# Shaping a minibinder for a Bacteroidota Arm DNA-binding domain

The target is an Arm DNA-binding domain-containing protein from Bacteroidota, possibly just one domain of it: MMDTKLSILFYSKTSKQTKDGLTPIYLRITINGERFEQSTQRYVSLKAWSKEGGRAKGNSEEARTINYFLDSLKQKVYDYQQRFCRVCYNYY

The starting design is a 90-residue helical minibinder: EEEEEEEEEEEEEEDNWLEDLLNQAKAFGKALDDPKGGISASSLLLMMIFLGVSFDIYRATFGDEKISELYKELKSLHLKFKKKFKMLLQ

Predicted complex (target, then binder):
């Protein structure tokens, strides 16, 4: 069934907090109950992460840069899903 | 069980992010090649999307002029998964 239940979660992995209070932001992609996760190679201070929003808080340039990148990754996930599900027509 | 073992393991996964990705992709590829593996199209789609995003993170973080051997291996596995996905959809 190709009606996939895809979900995307950004979360701060607080167990990896550095001495400077920075934590790595992780991306979790779930399709039909199966999931893979990886670091986005971006970091946010513990106080500056919105767990419920899944994004950096505030209006600093740092927060806006992080959130723009996370939004771009989210868009790419959806773009890849659409491309891969339609690629078979282009080959045949 | 000092923080050294847990921190080292977690830090190595983040510090060796690309190596961890490759290990996951290789394990998936092994399961995909197993005749009795039963890898679904949705699982394969998930791995393809996951790796695609990995490449985007890599380029945004390290630039597109630095091509490591680990990155090349991931690209090769990703191509293999794309070919298999097309076969499953025939």
């Amino acid at each position: 069934m190709m009606d996939t239940k895809l979900s995307i979660l950004f979360y701060s992995k607080t167990s990896k907090q550095t001495k400077d209070g920075l934590t790595p932001i992780y991306l979790r992609i779930t399709i039909n109950g199966e999931r893979f996760e990886q670091s986005t190679q971006r970091y946010v201070s513990l106080k500056a992460w919105s767990k419920e929003g899944g994004r950096a808080k505030g209006n600093s340039e740092e927060a806006r840069t992080i959130n723009y990148f996370l939004d771009s990754l989210k868009q790419k996930v959806y773009d890849y899903q659409q491309r891969f599900c339609r690629v078979c027509y282009n080959y045949y | 069980e000092e923080e050294e073992e847990e921190e080292e393991e977690e830090e190595e996964e983040e510090d060796n992010w690309l190596e961890d990705l490759l290990n996951q992709a290789k394990a998936f590829g092994k399961a995909l090649d197993d005749p009795k593996g039963g890898i679904s199209a949705s699982s394969l789609l998930l791995m393809m999307i996951f790796l695609g995003v990995s490449f985007d993170i890599y380029r945004a973080t390290f630039g597109d002029e630095k091509i490591s051997e680990l990155y090349k291996e991931l690209k090769s596995l990703h191509l293999k998964f794309k070919k298999k996905f097309k076969m499953l959809l025939q």

The site spans a target sheet and helix. The strands offer greasy I29, I31 and F36 alongside polar E34 and Q38, with Q41 in an adjoining loop. The helix presents F69, L73, K76, V77, Y80, Q81 and F84. The binder meets them mostly with its second helix.

All structures and binding outcomes here come from computation, not measurement. Each mutant is made from, and compared with, the best design so far, called the template.

## 1. Positions 10, 42 and 45

The first mutant changes E to D at position 10, S to E at 42 and L to F at 45. Computed binding goes down sharply. The binder's L45 sits against target I31 and F84, whereas phenylalanine leaves I31 and reaches C88. The new glutamate touches target N32, and position 10 makes no lasting contact. The rigid ring may fit poorly, though it is not tested alone.

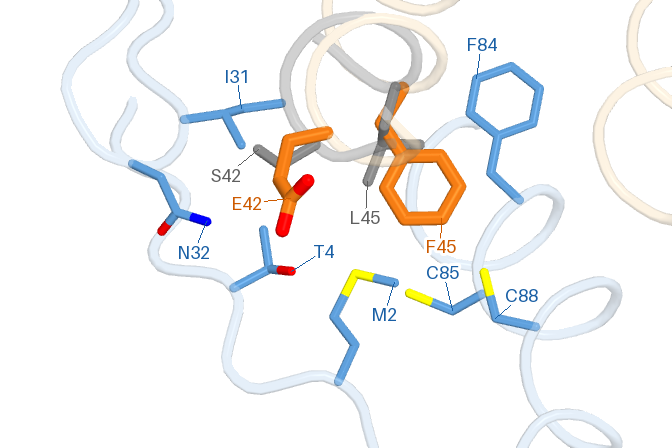
L to F at 45 and S to E at 42 near target I31, N32, F84 and C88, with old side chains gray, new ones orange and target residues blue. Throughout, dashed lines are the polar contacts of just the one model drawn; a bond that most other predictions lack is treated as absent in the text.

## 2. Positions 21, 46 and 49

Replacing L with Y at position 21, L with F at 46 and I with M at 49 sends computed binding far down. The binder's L46 nestles among target I29, I31, E34, R35 and F36, and phenylalanine loses I29. Methionine gives up target F84 for L6 and I31, while tyrosine drops the contact with Q38. Branched aliphatic side chains may simply match this surface better.

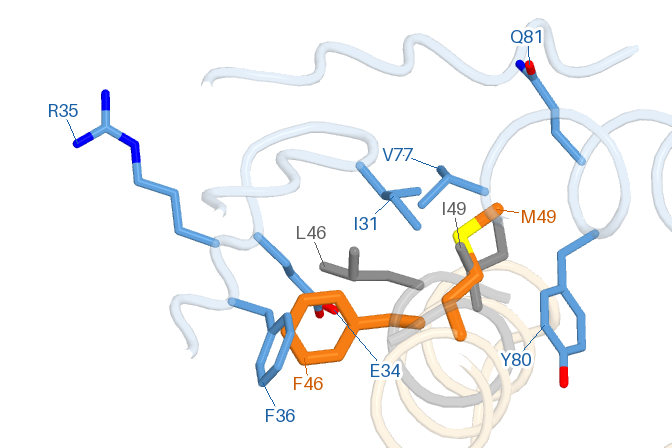
I to M at 49 and L to F at 46, with target I31, F36, V77 and Y80.

## 3. Positions 10, 11 and 17

Here the replacements are E to W at position 10, E to A at 11 and W to N at 17. Computed binding goes down. The glutamates only graze target K16, but the binder's W17 rests on target Q41, a contact that small, polar asparagine does not keep. The binder also shifts on the target, perhaps for lack of that broad ring.

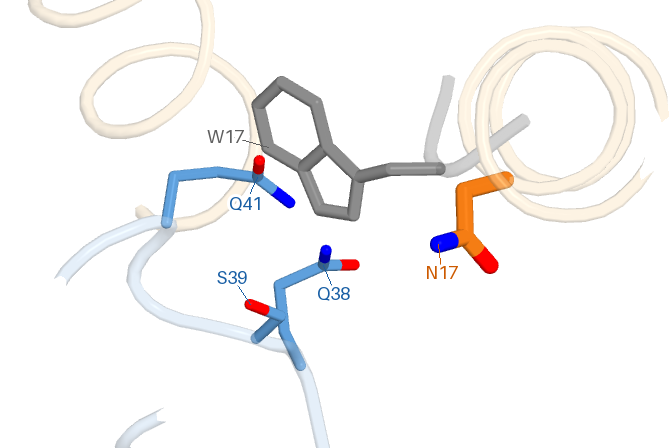
W to N at 17, beside target Q38, S39 and Q41.

## 4. Positions 17, 50 and 86

With W to Y at position 17, F to G at 50 and K to R at 86, computed binding goes up. Tyrosine covers target Q38 as well as Q41 and hydrogen bonds to the S39 backbone. Arginine leaves target V87 and hydrogen bonds to Y91. Glycine surrenders the phenylalanine's contacts with target F36, E37 and Q38, yet the vacated room may let the binder's Y17 and S54 settle against Q38. All three replacements enter the template.

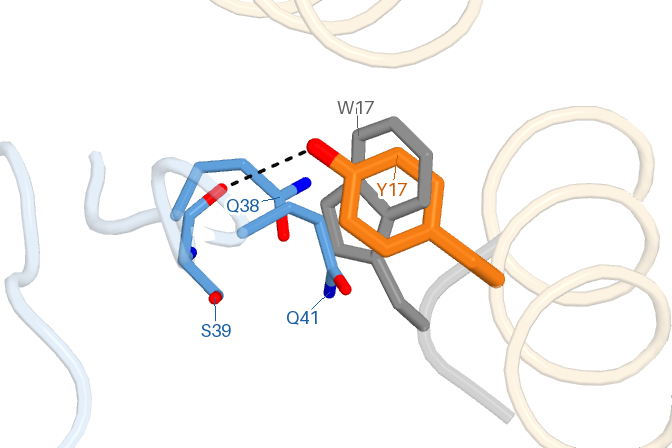
W to Y at 17, with target Q38, S39 and Q41.

## 5. Positions 21, 43 and 52

L to V at position 21, S to A at 43 and G to A at 52 leave computed binding about level. Alanine at 43 cannot keep the serine's hydrogen bond to target E34. At 52, a backbone hydrogen bond to target Y80 gives way to packing against Y80 and F84. Position 21 only brushes target Q38 either way. The template stays.

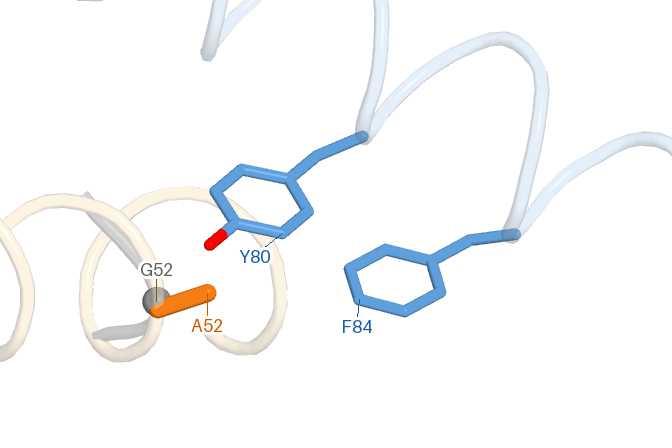
G to A at 52, next to target Y80 and F84.

## 6. Positions 17, 67 and 86

This mutant carries Y to F at position 17, I to E at 67 and R to K at 86. Computed binding hardly moves. Phenylalanine still covers target Q38 and Q41 without the hydrogen bond to S39, suggesting that the ring matters more than the hydroxyl. Lysine lets go of target Y91, and position 67 stays off the interface.

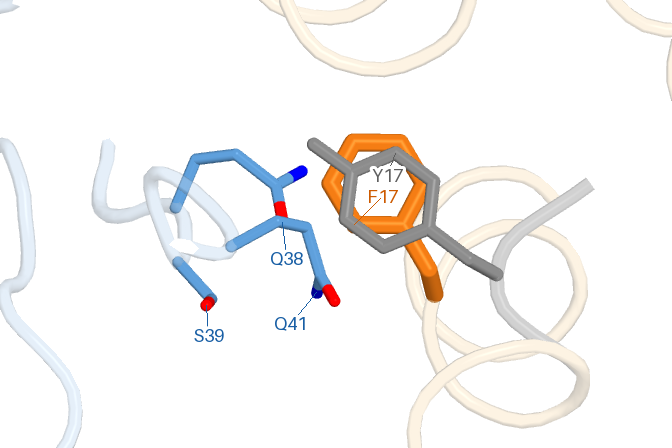
Y to F at 17, near target Q38, S39 and Q41.

## 7. Positions 56, 60 and 62

After D to E at position 56, A to I at 60 and F to W at 62, computed binding holds steady. Glutamate preserves the salt bridge to target K76 and the hydrogen bond to Y80. Isoleucine meets target F69 and tryptophan meets Q41, just as their predecessors do. The extra bulk finds no new partners.

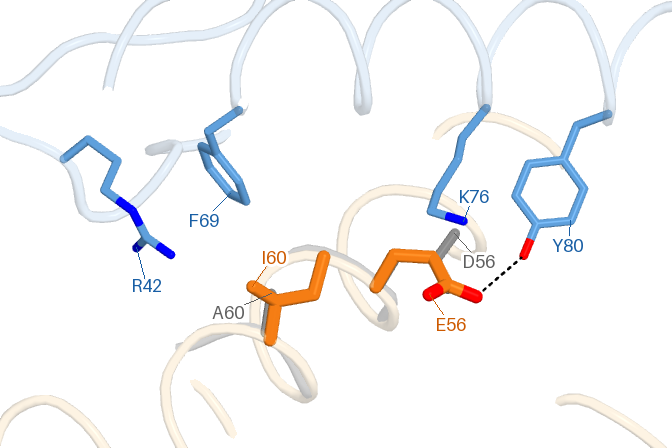
D to E at 56 and A to I at 60, with target F69, K76 and Y80.

## 8. Positions 17, 41 and 90

Changing Y to H at position 17, A to N at 41 and Q to Y at 90 brings computed binding down. Histidine loses target Q38 and S39 and only skims Q41, plausibly because its ring is smaller and more polar. Asparagine forfeits the alanine's contact with target M2, and position 90 remains unengaged. The binder's R59 also approaches target K76, putting two positive charges close together.

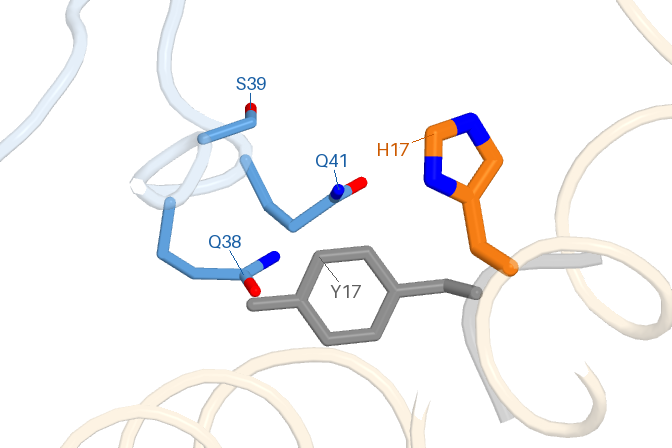
Y to H at 17, beside target Q38, S39 and Q41.

## 9. Positions 47, 56 and 57

The replacements are M to L at position 47, D to E at 56 and I to F at 57. Down goes computed binding, by a large margin. The binder's I57 lies against target T40, Q41 and L73. Phenylalanine trades L73 for F69, which the binder's A60 no longer touches. Leucine loosens the contact with target F36, and glutamate loses the K76 salt bridge. Since that glutamate is tolerated in mutant 7, suspicion falls on the other two, especially the bulky ring.

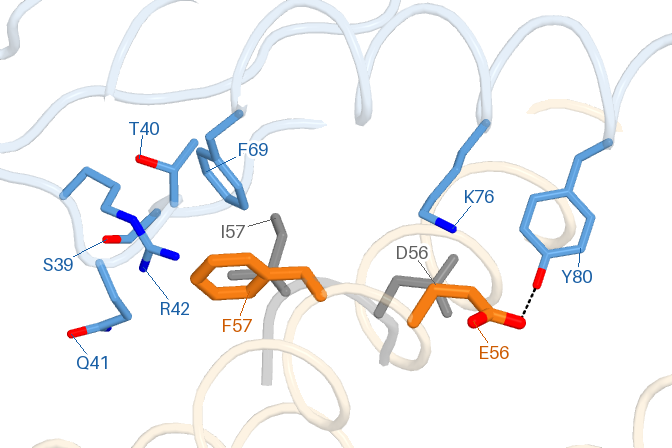
I to F at 57 and D to E at 56, among target T40, Q41, F69, K76 and Y80.

## 10. Positions 29, 43 and 53

G to Q at position 29, S to A at 43 and V to A at 53 push computed binding up. The contacts offer little explanation. Position 53 goes from packing against target V77 and Y80 to lightly touching them along with L27, I29 and L73. The serine's hydrogen bond to target E34 disappears, although the binder's Q24 gains F36. Glutamine at 29 stays off the target but may steady the first helix better than glycine. This mutant becomes the template.

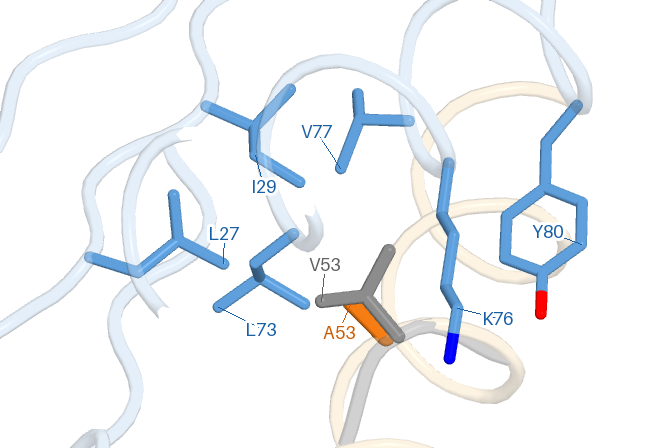
V to A at 53, facing target L27, I29, L73, V77 and Y80.

## 11. Positions 21, 51 and 53

With L to V at position 21, L to I at 51 and A to V at 53, computed binding goes down steeply. Contacts actually grow: the restored valine presses on target L27, V77 and Y80, while positions 21 and 51 graze Q38 and F36, respectively. They do not account for the drop. All three new residues branch at the beta carbon, which may strain the helices or their packing.

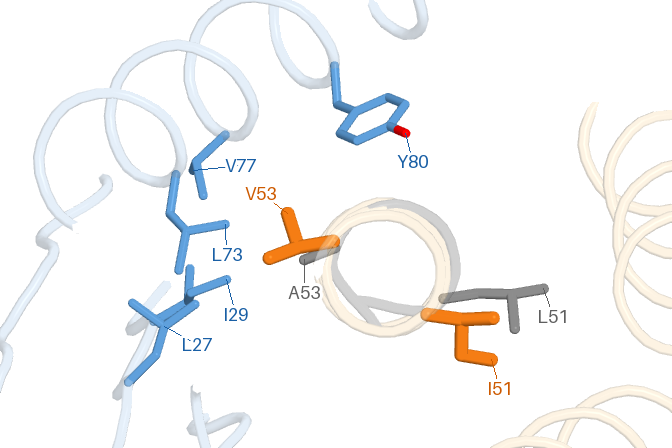
A to V at 53 and L to I at 51, with target L27, V77 and Y80.

## 12. Positions 52, 59 and 79

Computed binding after G to A at position 52, R to K at 59 and L to K at 79 is essentially unchanged. Alanine again reaches target Y80 and F84. Lysine at 59 avoids the arginine's close approach to target K76, and position 79 has no target partner. These tidier contacts bring no evident benefit.

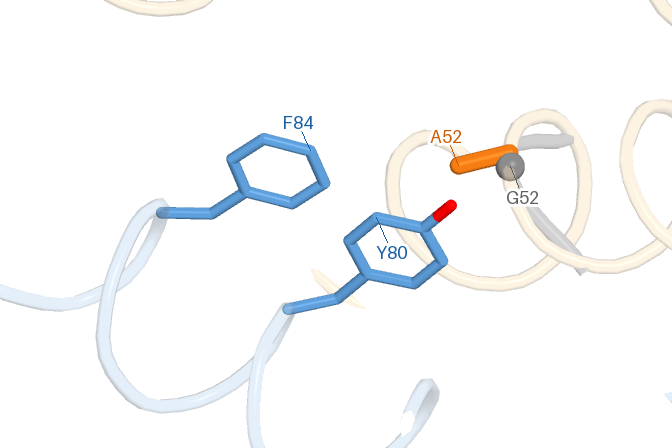
G to A at 52, beside target Y80 and F84.

## 13. Positions 17, 43 and 81

This mutant combines Y to F at position 17, A to T at 43 and F to Y at 81. Computed binding stays roughly where it is. The ring at 17 keeps target Q38 and Q41. Threonine hydrogen bonds to target E34, and the new tyrosine to the backbone of F84. Such bonds may add little when they merely replace bonds to water.

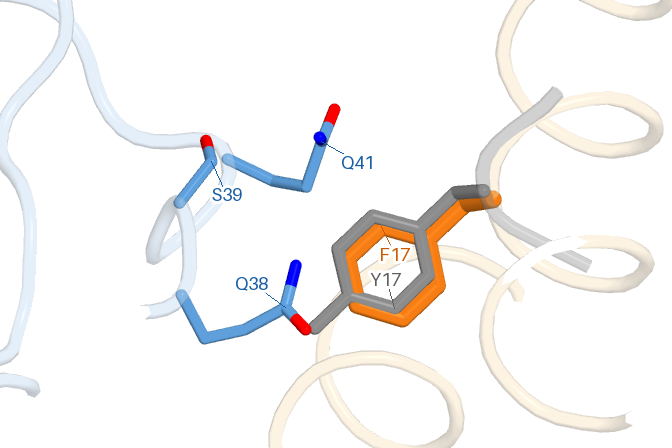
Y to F at 17, with target Q38, S39 and Q41.

## 14. Positions 45, 52 and 56

L to Y at position 45, G to P at 52 and D to E at 56 take computed binding down. Tyrosine keeps target I31 but exchanges F84 for Q81 and C88, and the binder's I49 loses F84 too. Glutamate forms a salt bridge with target K76 but drops the hydrogen bond to Y80. Proline touches target Y80, though it tends to distort a helix. The ring and the proline are both plausible causes.

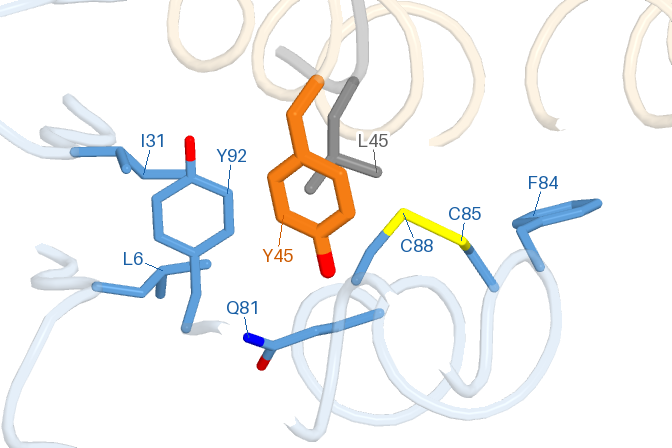
L to Y at 45, among target I31, Q81, F84 and C88.

## 15. Positions 17, 45 and 53

The replacements Y to F at position 17, L to A at 45 and A to T at 53 make no real difference to computed binding. Phenylalanine retains target Q38 and Q41, and threonine leans on L27. Alanine loses target I31 but keeps F84, so position 45 seems to accept shrinking more readily than an aromatic ring.

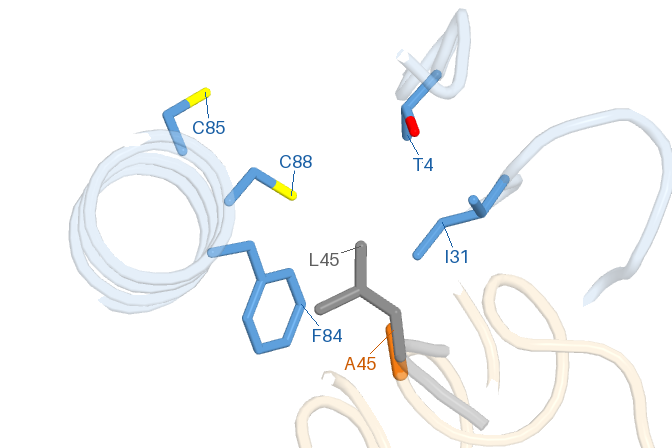
L to A at 45, near target I31, F84 and C88.

## 16. Positions 20, 43 and 60

With D to Q at position 20, A to V at 43 and A to Y at 60, computed binding remains about the same. Glutamine keeps the hydrogen bond to target Q38, and valine rests against E34. Tyrosine retains target F69 and hydrogen bonds to K76, but the binder's D56 stops packing against that lysine, possibly offsetting the gain.

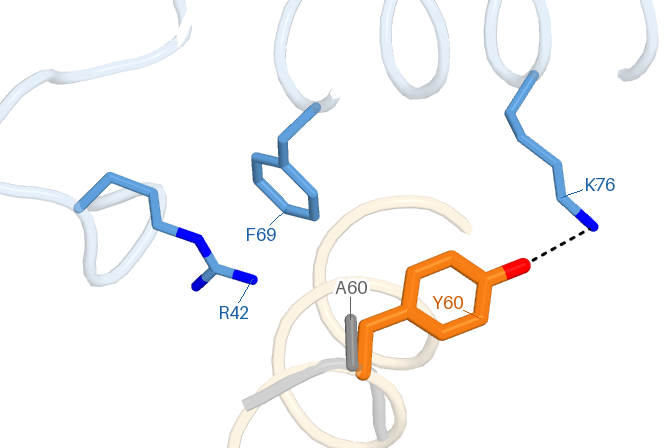
A to Y at 60, with target R42, F69 and K76.

## What this target wants

The best design is mutant 10, which also carries the replacements of mutant 4: EEEEEEEEEEEEEEDNYLEDLLNQAKAFQKALDDPKGGISASALLLMMIGLGASFDIYRATFGDEKISELYKELKSLHLKFKKKFRMLLQ

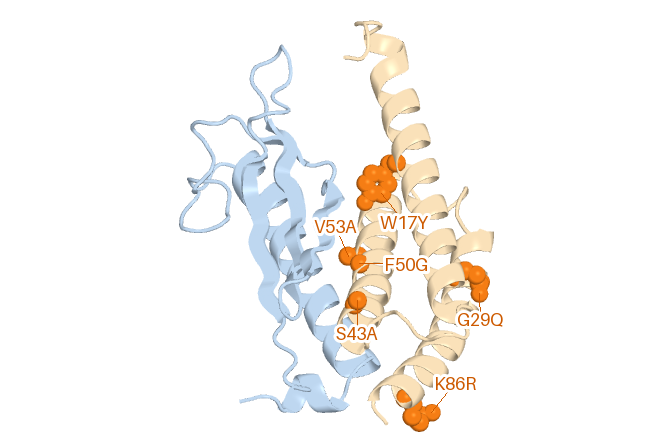
The final complex, with the target pale blue, the binder pale orange and side chains that differ from the start as orange spheres.

Its interface is predicted with confidence, and its computed binding exceeds the starting design's. Because replacements come in groups, lessons about single positions are inferences.

The predictions favor an aliphatic core on the binder's second helix: L45 against target I31 and F84, L46 on the sheet, I49 against Y80, Q81 and F84, and I57 against T40, Q41 and L73. They also favor tyrosine or phenylalanine at 17, over target Q38 and Q41. The best design keeps an acid at 56 beside target K76 and Y80, and small residues at 50 and 53, although threonine is tolerated at 53. Positions 43 and 60 accept varied side chains.

The replacements to avoid, judging by the mutants whose computed binding goes down, are aromatic rings at 45, 46 or 57, asparagine or histidine at 17, proline at 52, and several beta-branched additions at once. The predictions favor a well-seated helix over simply adding bulk or hydrogen bonds.